A surface rich in methionine and aromatic side chains poses a particular chemical problem: a binder must fit flexible, nonpolar groups while also satisfying the backbone and charged residues among them. The TfoX N-terminal domain-containing protein from Intrasporangiaceae presents such a site to the nanobody variants compared here. All structures and effects on binding are computed predictions, not laboratory measurements.

Target sequence: MTKPTDDGRAKFDVLVEELSAELDVQRASMFGMPSIKRRGGKAFAGLYGDDMVFKLDGPAHAEALSLEGAHLFEPMAGRPMKAWVQVPPAHEQRWLELAKAAEQALG

Starting nanobody: QLQLVESGGGLVQAGGSMRLSCAASGSIDGYGMGWHRQAPGKQRELVAAIGFGMTDYDDSVKGRFTISRDNTKNTVYLQMNSLKVEDTAVYYCARWDESDPNMPAYWGQGTQVTVSS

Structure prediction before any mutation:
């Protein structure tokens, strides 16, 4: 049960448009998850259910993980992906800044 | 070191069917698994993936190919129907781990599939 609702997809679409205004990014897919990648590069964010997941490091990783309801992305039970933080839509006002931090973390 | 061994490839006429198998030397339970292919002169591309509560297919194979898994046998399958000449490629089995959802951590050696017109 990882398909986004219509509302979740709409929020993702807005995020992509906002990011595209500032960064050279493309839509992509990771295991059927709608995702965002740097043009010519790797995905740094994705939509898992109605939550966003972001690949982060350093202070941005710690900040994202401190948000209520956020946790390490763990699609394989018992095997969290340590660099990827899952952030629920209750914090959607933070999604643009987290996405920018994730894109910058790609180097 | 996890080993992935593909089998079932070969020569098949267009319109035909073929089933690929991938035997893993260790557990695949709970991991993402997939099939990629590399045609002559092209980059390796995802064909089908299963895991993370999802299945994903490249648009070119939707409706024709089916990925499945048997965790008790540590085996992944790719059922390929309505084969086209364009499906000719080396097919690779792959497994993701928890390090990066973008890329598999382990690859098989590949099995050649050749579709004749």
């Amino acid at each position: 049960m990882t398909k986004p609702t219509d509302d979740g997809r709409a929020k993702f679409d807005v995020l992509v448009e906002e990011l595209s205004a500032e960064l050279d990014v493309q839509r992509a897919s990771m295991f059927g998850m709608p995702s965002i990648k740097r043009r010519g590069g790797k995905a740094f964010a994705g939509l898992y259910g109605d939550d966003m997941v972001f690949k982060l490091d350093g202070p941005a990783h710690a900040e994202a993980l401190s948000l209520e309801g956020a946790h390490l992305f763990e699609p394989m039970a018992g095997r969290p992906m340590k660099a990827w933080v899952q952030v629920p839509p209750a914090h959607e006002q933070r999604w643009l800044e987290l996405a920018k931090a994730a894109e910058q973390a790609l180097g | 070191q996890l080993q992935l061994v593909e089998s079932g490839g070969g020569l098949v006429q267009a319109g035909g069917s073929m089933r690929l198998s991938c035997a893993a030397s260790g557990s695949i339970d709970g991991y993402g698994m997939g099939w990629h292919r590399q045609a002559p002169g092209k980059q390796r591309e995802l064909v089908a993936a299963i895991g993370f509560g999802m299945t994903d297919y490249d648009d070119s194979v939707k409706g024709r190919f089916t990925i499945s898994r048997d965790n008790t046998k540590n085996t992944v399958y790719l059922q390929m129907n309505s084969l086209k000449v364009e499906d000719t490629a080396v097919y690779y089995c792959a497994r993701w781990d928890e390090s990066d959802p973008n890329m598999p951590a382990y690859w098989g050696q590949g099995t050649q599939v050749t579709v004749s017109s």

Numbering is sequential along each chain, not by an antibody scheme. Initially, binder Ala49, Phe52, Met54 and Asp56 in CDR2 and Trp96 in CDR3 surround target Phe31. Each design is compared with its parent, the best design so far.

## Design 1: P101M

Upon the P101M substitution in CDR3, the complex is predicted to form more readily. Proline and methionine both rest against target Met30, Met81 and Trp84, but the longer, flexible methionine may fill this nonpolar patch better. Met101 is carried forward.

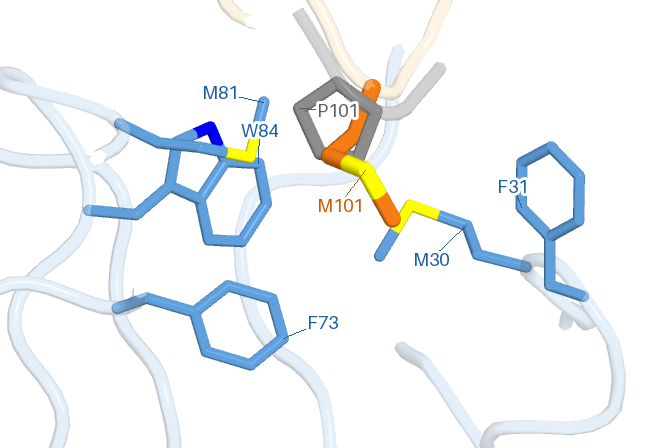
P101M beside target Met30, Met81 and Trp84, with the old side chain gray, the new one orange and target residues blue. Throughout, dashed lines are the polar contacts of just the one model drawn; some don't hold up in repeat predictions, and the text doesn't count them.

## Design 2: W96L/M101P

Relative to the parent, W96L/M101P probably binds far worse. In the parent's CDR3, Trp96 meets target Phe31 and Met101 occupies the nonpolar patch. The variant has no reliable modelled placement, so its contacts are unknown, and the effect of leucine cannot be separated from the return to proline.

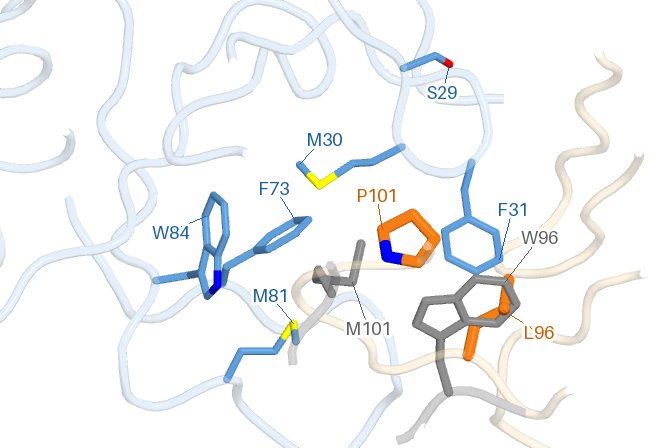
W96L/M101P laid onto the parent's pose, near target Met30, Phe31, Met81 and Trp84.

## Design 3: I50F/E98D

For the I50F/E98D variant, predicted affinity declines sharply. In the parent, CDR2 Ile50 grazes target Phe31 and CDR3 Glu98 lies against target Arg79. Added bulk or a shortened acid could be responsible, but the variant's binding geometry is too uncertain to tell.

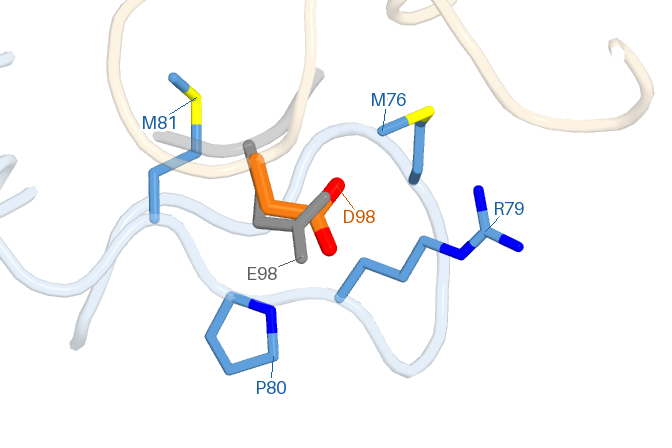
E98D near target Met76, Arg79, Pro80 and Met81.

## Design 4: G53A/M54G

Engineered into the parent's CDR2, G53A/M54G greatly tightens predicted binding. Previously, binder Gly53 hardly reaches the target and Met54 leans on target Phe31. Now both positions form backbone-to-backbone hydrogen bonds with that residue, and Ala53 contacts target Gly32 and Met33. Binder Phe52 exchanges target Met76 for Met33, Tyr48 and Phe73, while binder Asp56 stops packing against target Gly32.

Moving the glycine plausibly lets the loop adopt a better-matched conformation, although neither substitution can be credited alone. This design becomes the parent.

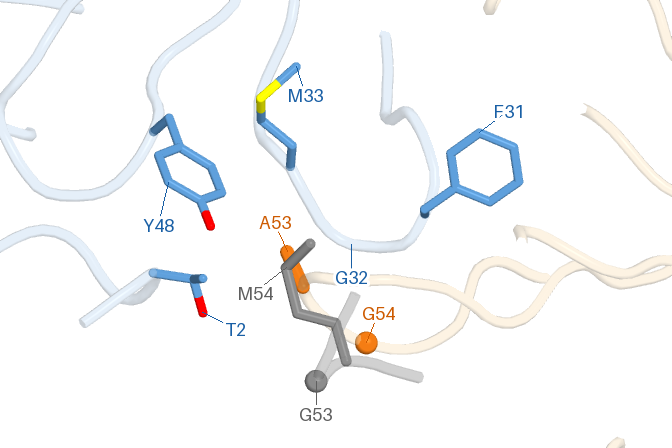
G53A/M54G with target Phe31, Gly32, Met33 and Tyr48.

## Design 5: Y31F

Upon Y31F in CDR1, the complex is expected to form about as readily. The ring still lies against target Met76 and Arg79 but loses its hydrogen bond to the arginine, suggesting that this bond contributes little. The parent keeps tyrosine.

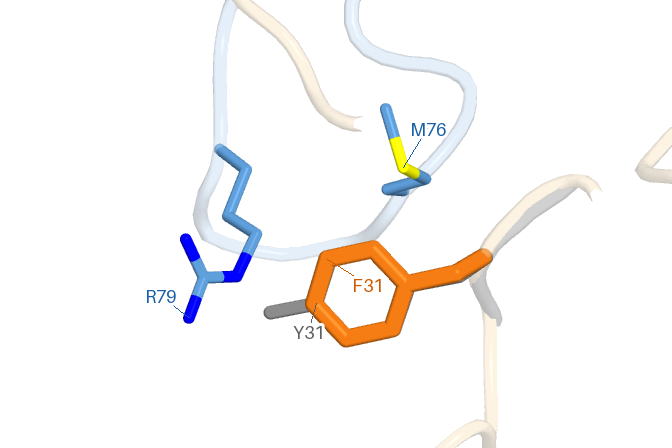
Y31F beside target Met76 and Arg79.

## Design 6: D56H

Compared with the parent, D56H is predicted to bind far worse. Asp56 in CDR2 hydrogen-bonds to target Ser29 and the backbone of target Phe31 and Gly32. Histidine retains only packing against Ser29, probably because its ring cannot reproduce the compact carboxylate's arrangement of acceptors.

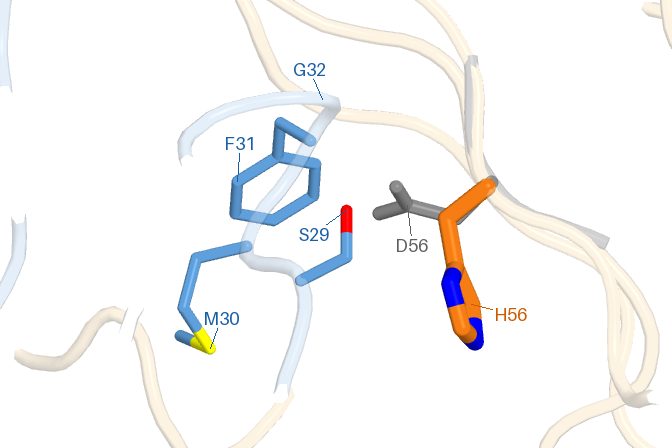
D56H with target Ser29, Met30, Phe31 and Gly32.

## Design 7: Y31E/M101F

For Y31E/M101F, computed affinity declines. Binder Glu31 forms a salt bridge with target Arg79 but gives up the tyrosine's packing, and binder Arg95 now lies near that same positive charge. Binder Phe101 gains target Phe31, Pro75 and Met76 while losing Phe73 and Trp84. Either substitution may account for the decline.

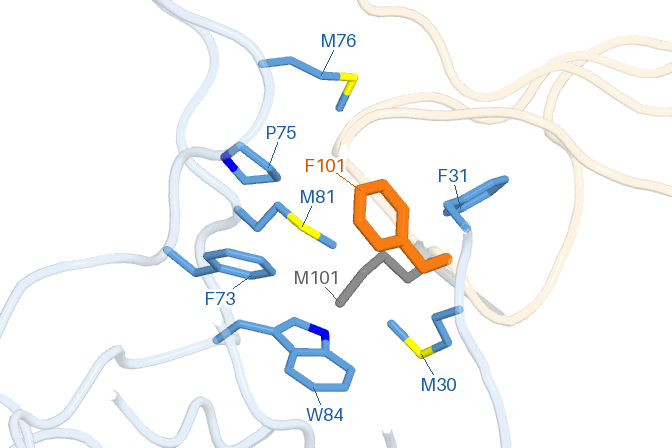
M101F among target Met30, Phe73, Met76, Met81 and Trp84.

## Design 8: G51Q

Introduced into CDR2, G51Q greatly loosens modelled binding. Glycine only brushes target Phe31, whereas glutamine packs against it. More contact need not mean a better fit: the side chain may crowd the ring or strain the binder's loop.

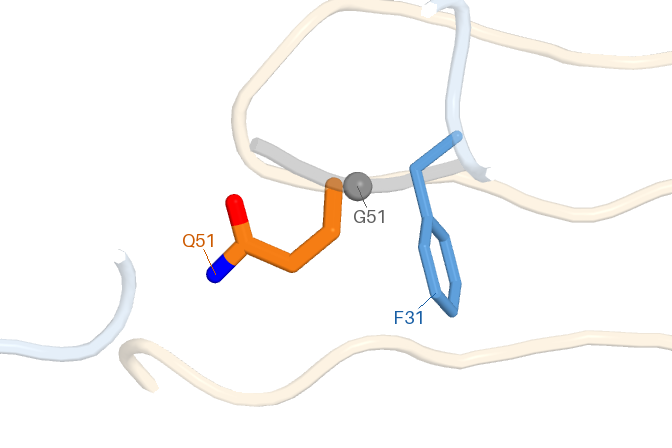
G51Q beside target Phe31.

## Design 9: D97M

Upon D97M in CDR3, the complex is predicted to form less readily. Aspartate lies at the fringe of target Met76 and Met81, and methionine finds no consistent partner. Among the shifts elsewhere, binder Tyr31 loses target Met76 and binder Asp29 gains a backbone hydrogen bond to target Arg79. The contacts offer no clear explanation.

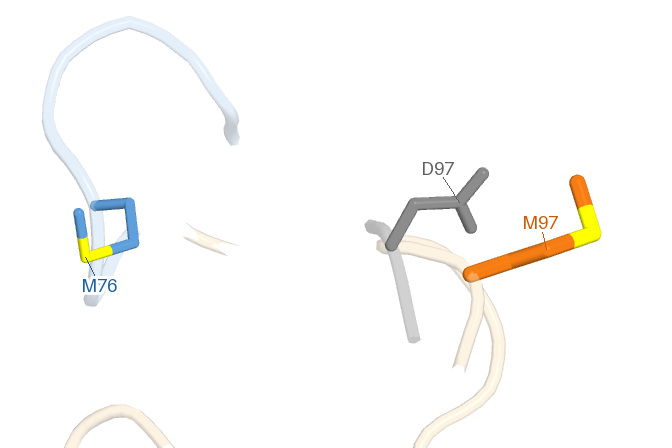
D97M near target Met76.

## Design 10: D56L

Relative to the parent, D56L probably binds far worse. Leucine is branched like aspartate, but its side chain cannot hydrogen-bond and touches only target Ser29. Binder Phe52 also loses target Met33. Together with D56H, this suggests that the aspartate's polar network matters.

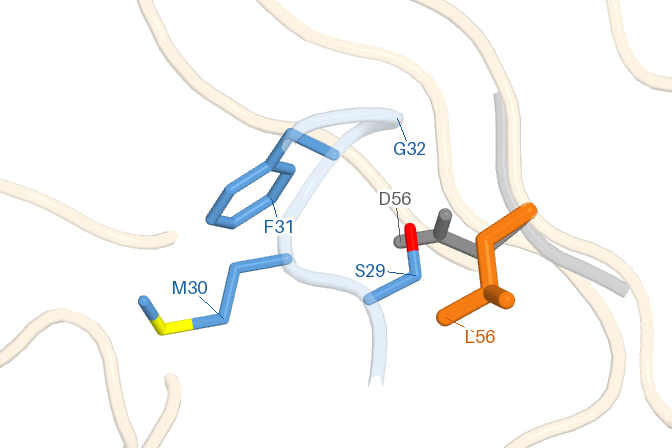
D56L with target Ser29, Met30, Phe31 and Gly32.

## Design 11: D97I

For the D97I variant, predicted affinity holds roughly steady. Like methionine, isoleucine makes no persistent target contact, so loss of charge alone is unlikely to explain the D97M result. The parent retains Asp97.

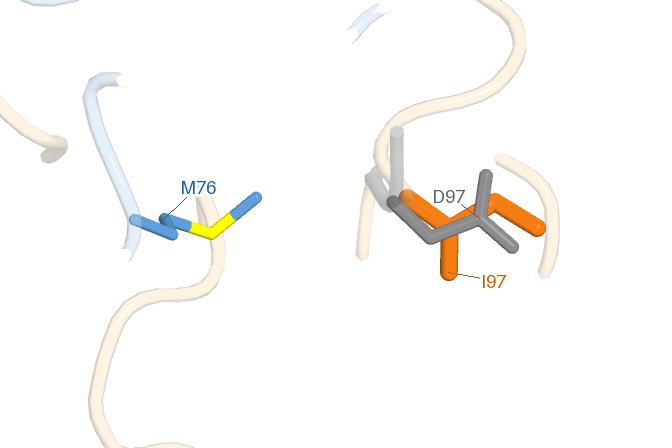
D97I near target Met76.

## Design 12: G51A/A53M

Built into the parent's CDR2, G51A/A53M loosens predicted binding. Ala51 now presses on target Phe31, while Met53 preserves the alanine's contacts and adds target Tyr48. Crowding at position 51 would agree with G51Q, but the methionine may also contribute.

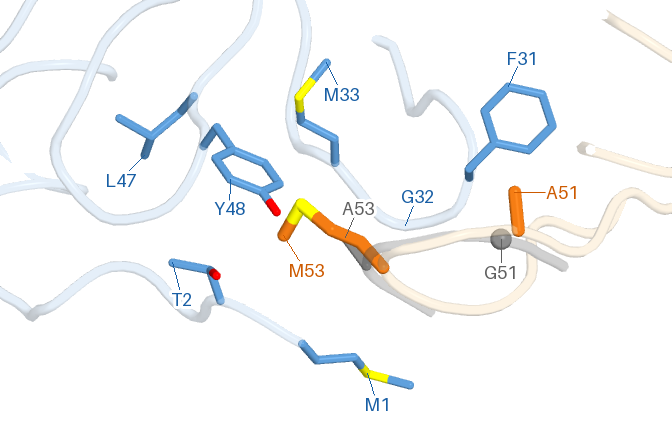
G51A/A53M with target Phe31, Gly32, Met33 and Tyr48.

## Design 13: G51Q/A53R

Upon G51Q/A53R, the complex is expected to form far less readily. Binder Gln51 again meets target Phe31. Arg53 loses the backbone bond to that residue and bonds instead to the backbone of target Thr2, while binder Phe52 loses target Phe31, Met33 and Phe73. Since G51Q alone carries a large predicted penalty, the arginine's share is uncertain.

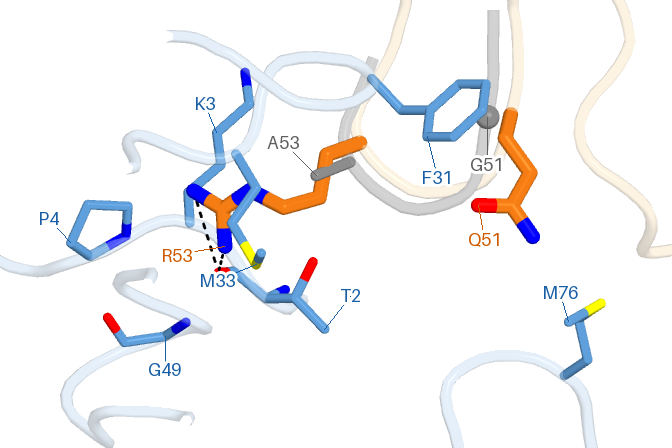
G51Q/A53R near target Thr2, Phe31 and Met33.

## Design 14: G32N

Relative to the parent, G32N is predicted to bind better. This CDR1 glycine scarcely reaches target Phe31, whereas asparagine rests against it. There appears to be room for a side chain here, unlike at binder position 51. Asn32 is carried forward.

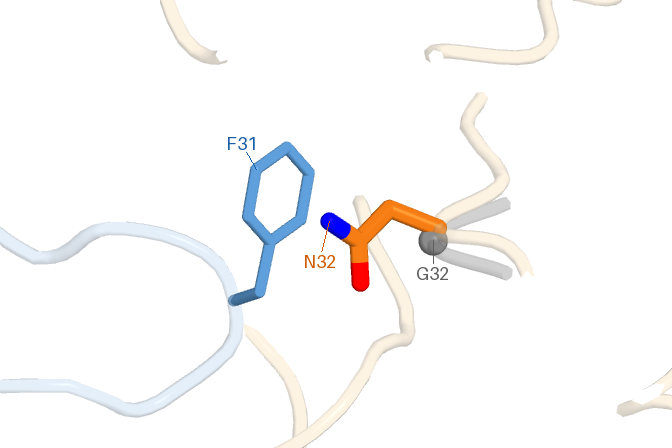
G32N beside target Phe31.

## Design 15: A49Y

For A49Y, modelled affinity declines steeply. Tyrosine keeps this CDR2 alanine's contact with target Phe31 and adds hydrogen bonds to target Ser29 and the backbone of Phe31 and Gly32. Binder Asp56, however, loses its bonds to the first two. The larger residue seems to displace a better-suited partner.

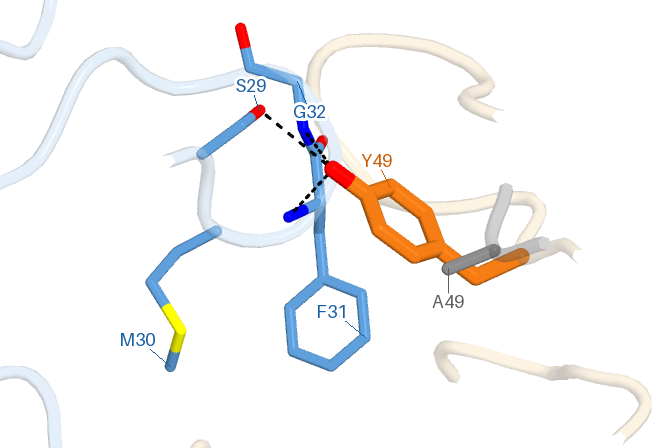
A49Y with target Ser29, Met30, Phe31 and Gly32.

## Design 16: N102D

Engineered into CDR3, N102D weakens predicted binding. Asparagine contacts target Lys42 and Ala43 and hydrogen-bonds to the latter's backbone. Aspartate gains a salt bridge with target Lys55 but loses Ala43, and binder Tyr31 loses its bond to target Arg79. The amide, which can donate a hydrogen bond, may suit this spot better than a charge.

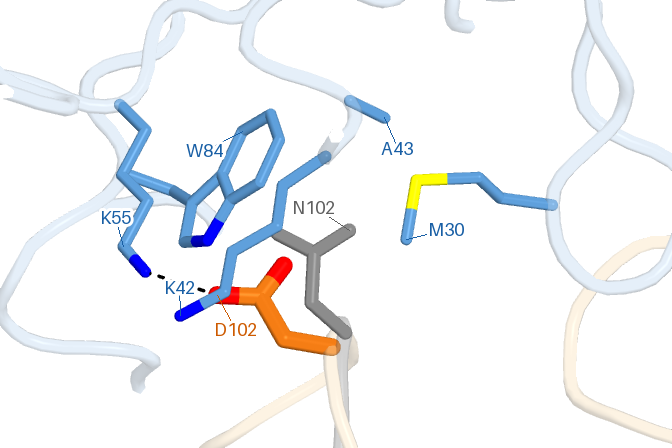
N102D near target Lys42, Ala43 and Lys55.

## Design 17: W96I

Upon W96I in CDR3, the complex is predicted to form much less readily. Isoleucine still touches target Phe31 but presumably cannot replace the broad indole surface. Binder Asn102 also stops packing against target Ala43, and a new salt bridge from binder Asp100 to target Lys55 apparently does not compensate.

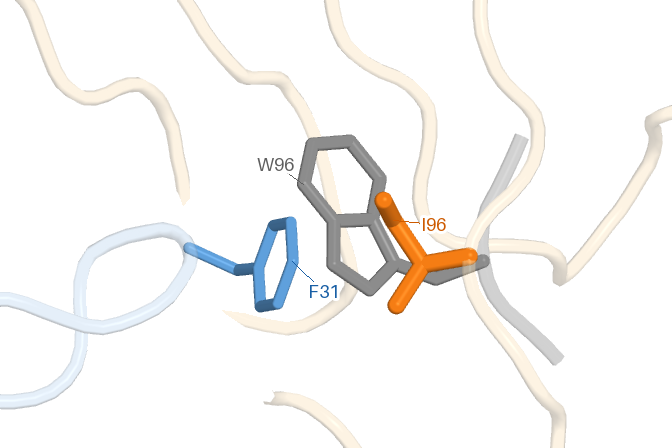
W96I beside target Phe31.

## What the predictions favor

Design 14, carrying G32N/G53A/M54G/P101M, is the best overall and is predicted to bind far better than the start.

Final sequence: QLQLVESGGGLVQAGGSMRLSCAASGSIDGYNMGWHRQAPGKQRELVAAIGFAGTDYDDSVKGRFTISRDNTKNTVYLQMNSLKVEDTAVYYCARWDESDMNMPAYWGQGTQVTVSS

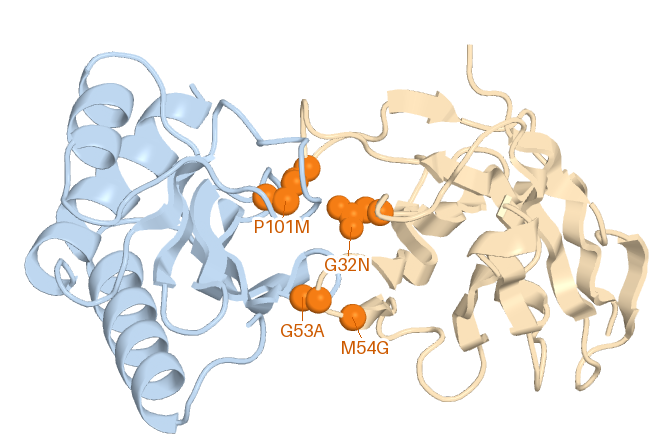
The final complex, with the target pale blue, the binder pale orange and side chains that differ from the start as orange spheres.

The predictions favor a binder that encloses target Phe31 with a large aromatic at position 96, a modest side chain such as asparagine at 32, and small residues at 49 and 51. They also favor engaging that residue's backbone through the binder's Ala53 and Gly54 pair and the carboxylate of Asp56.

Around this center, binder Phe52 and a flexible Met101 cover the target's methionines and aromatic rings, and the Asn102 amide meets the backbone of target Ala43. An aromatic at binder position 31, with or without a hydroxyl, lies against target Arg79, which also pairs with binder Glu98.

The changes to avoid are added bulk at binder positions 49 and 51, a smaller aliphatic residue at 96, and disruption of the Asp56 hydrogen bonds. New salt bridges are not favored when they come at the cost of existing packing or backbone bonds.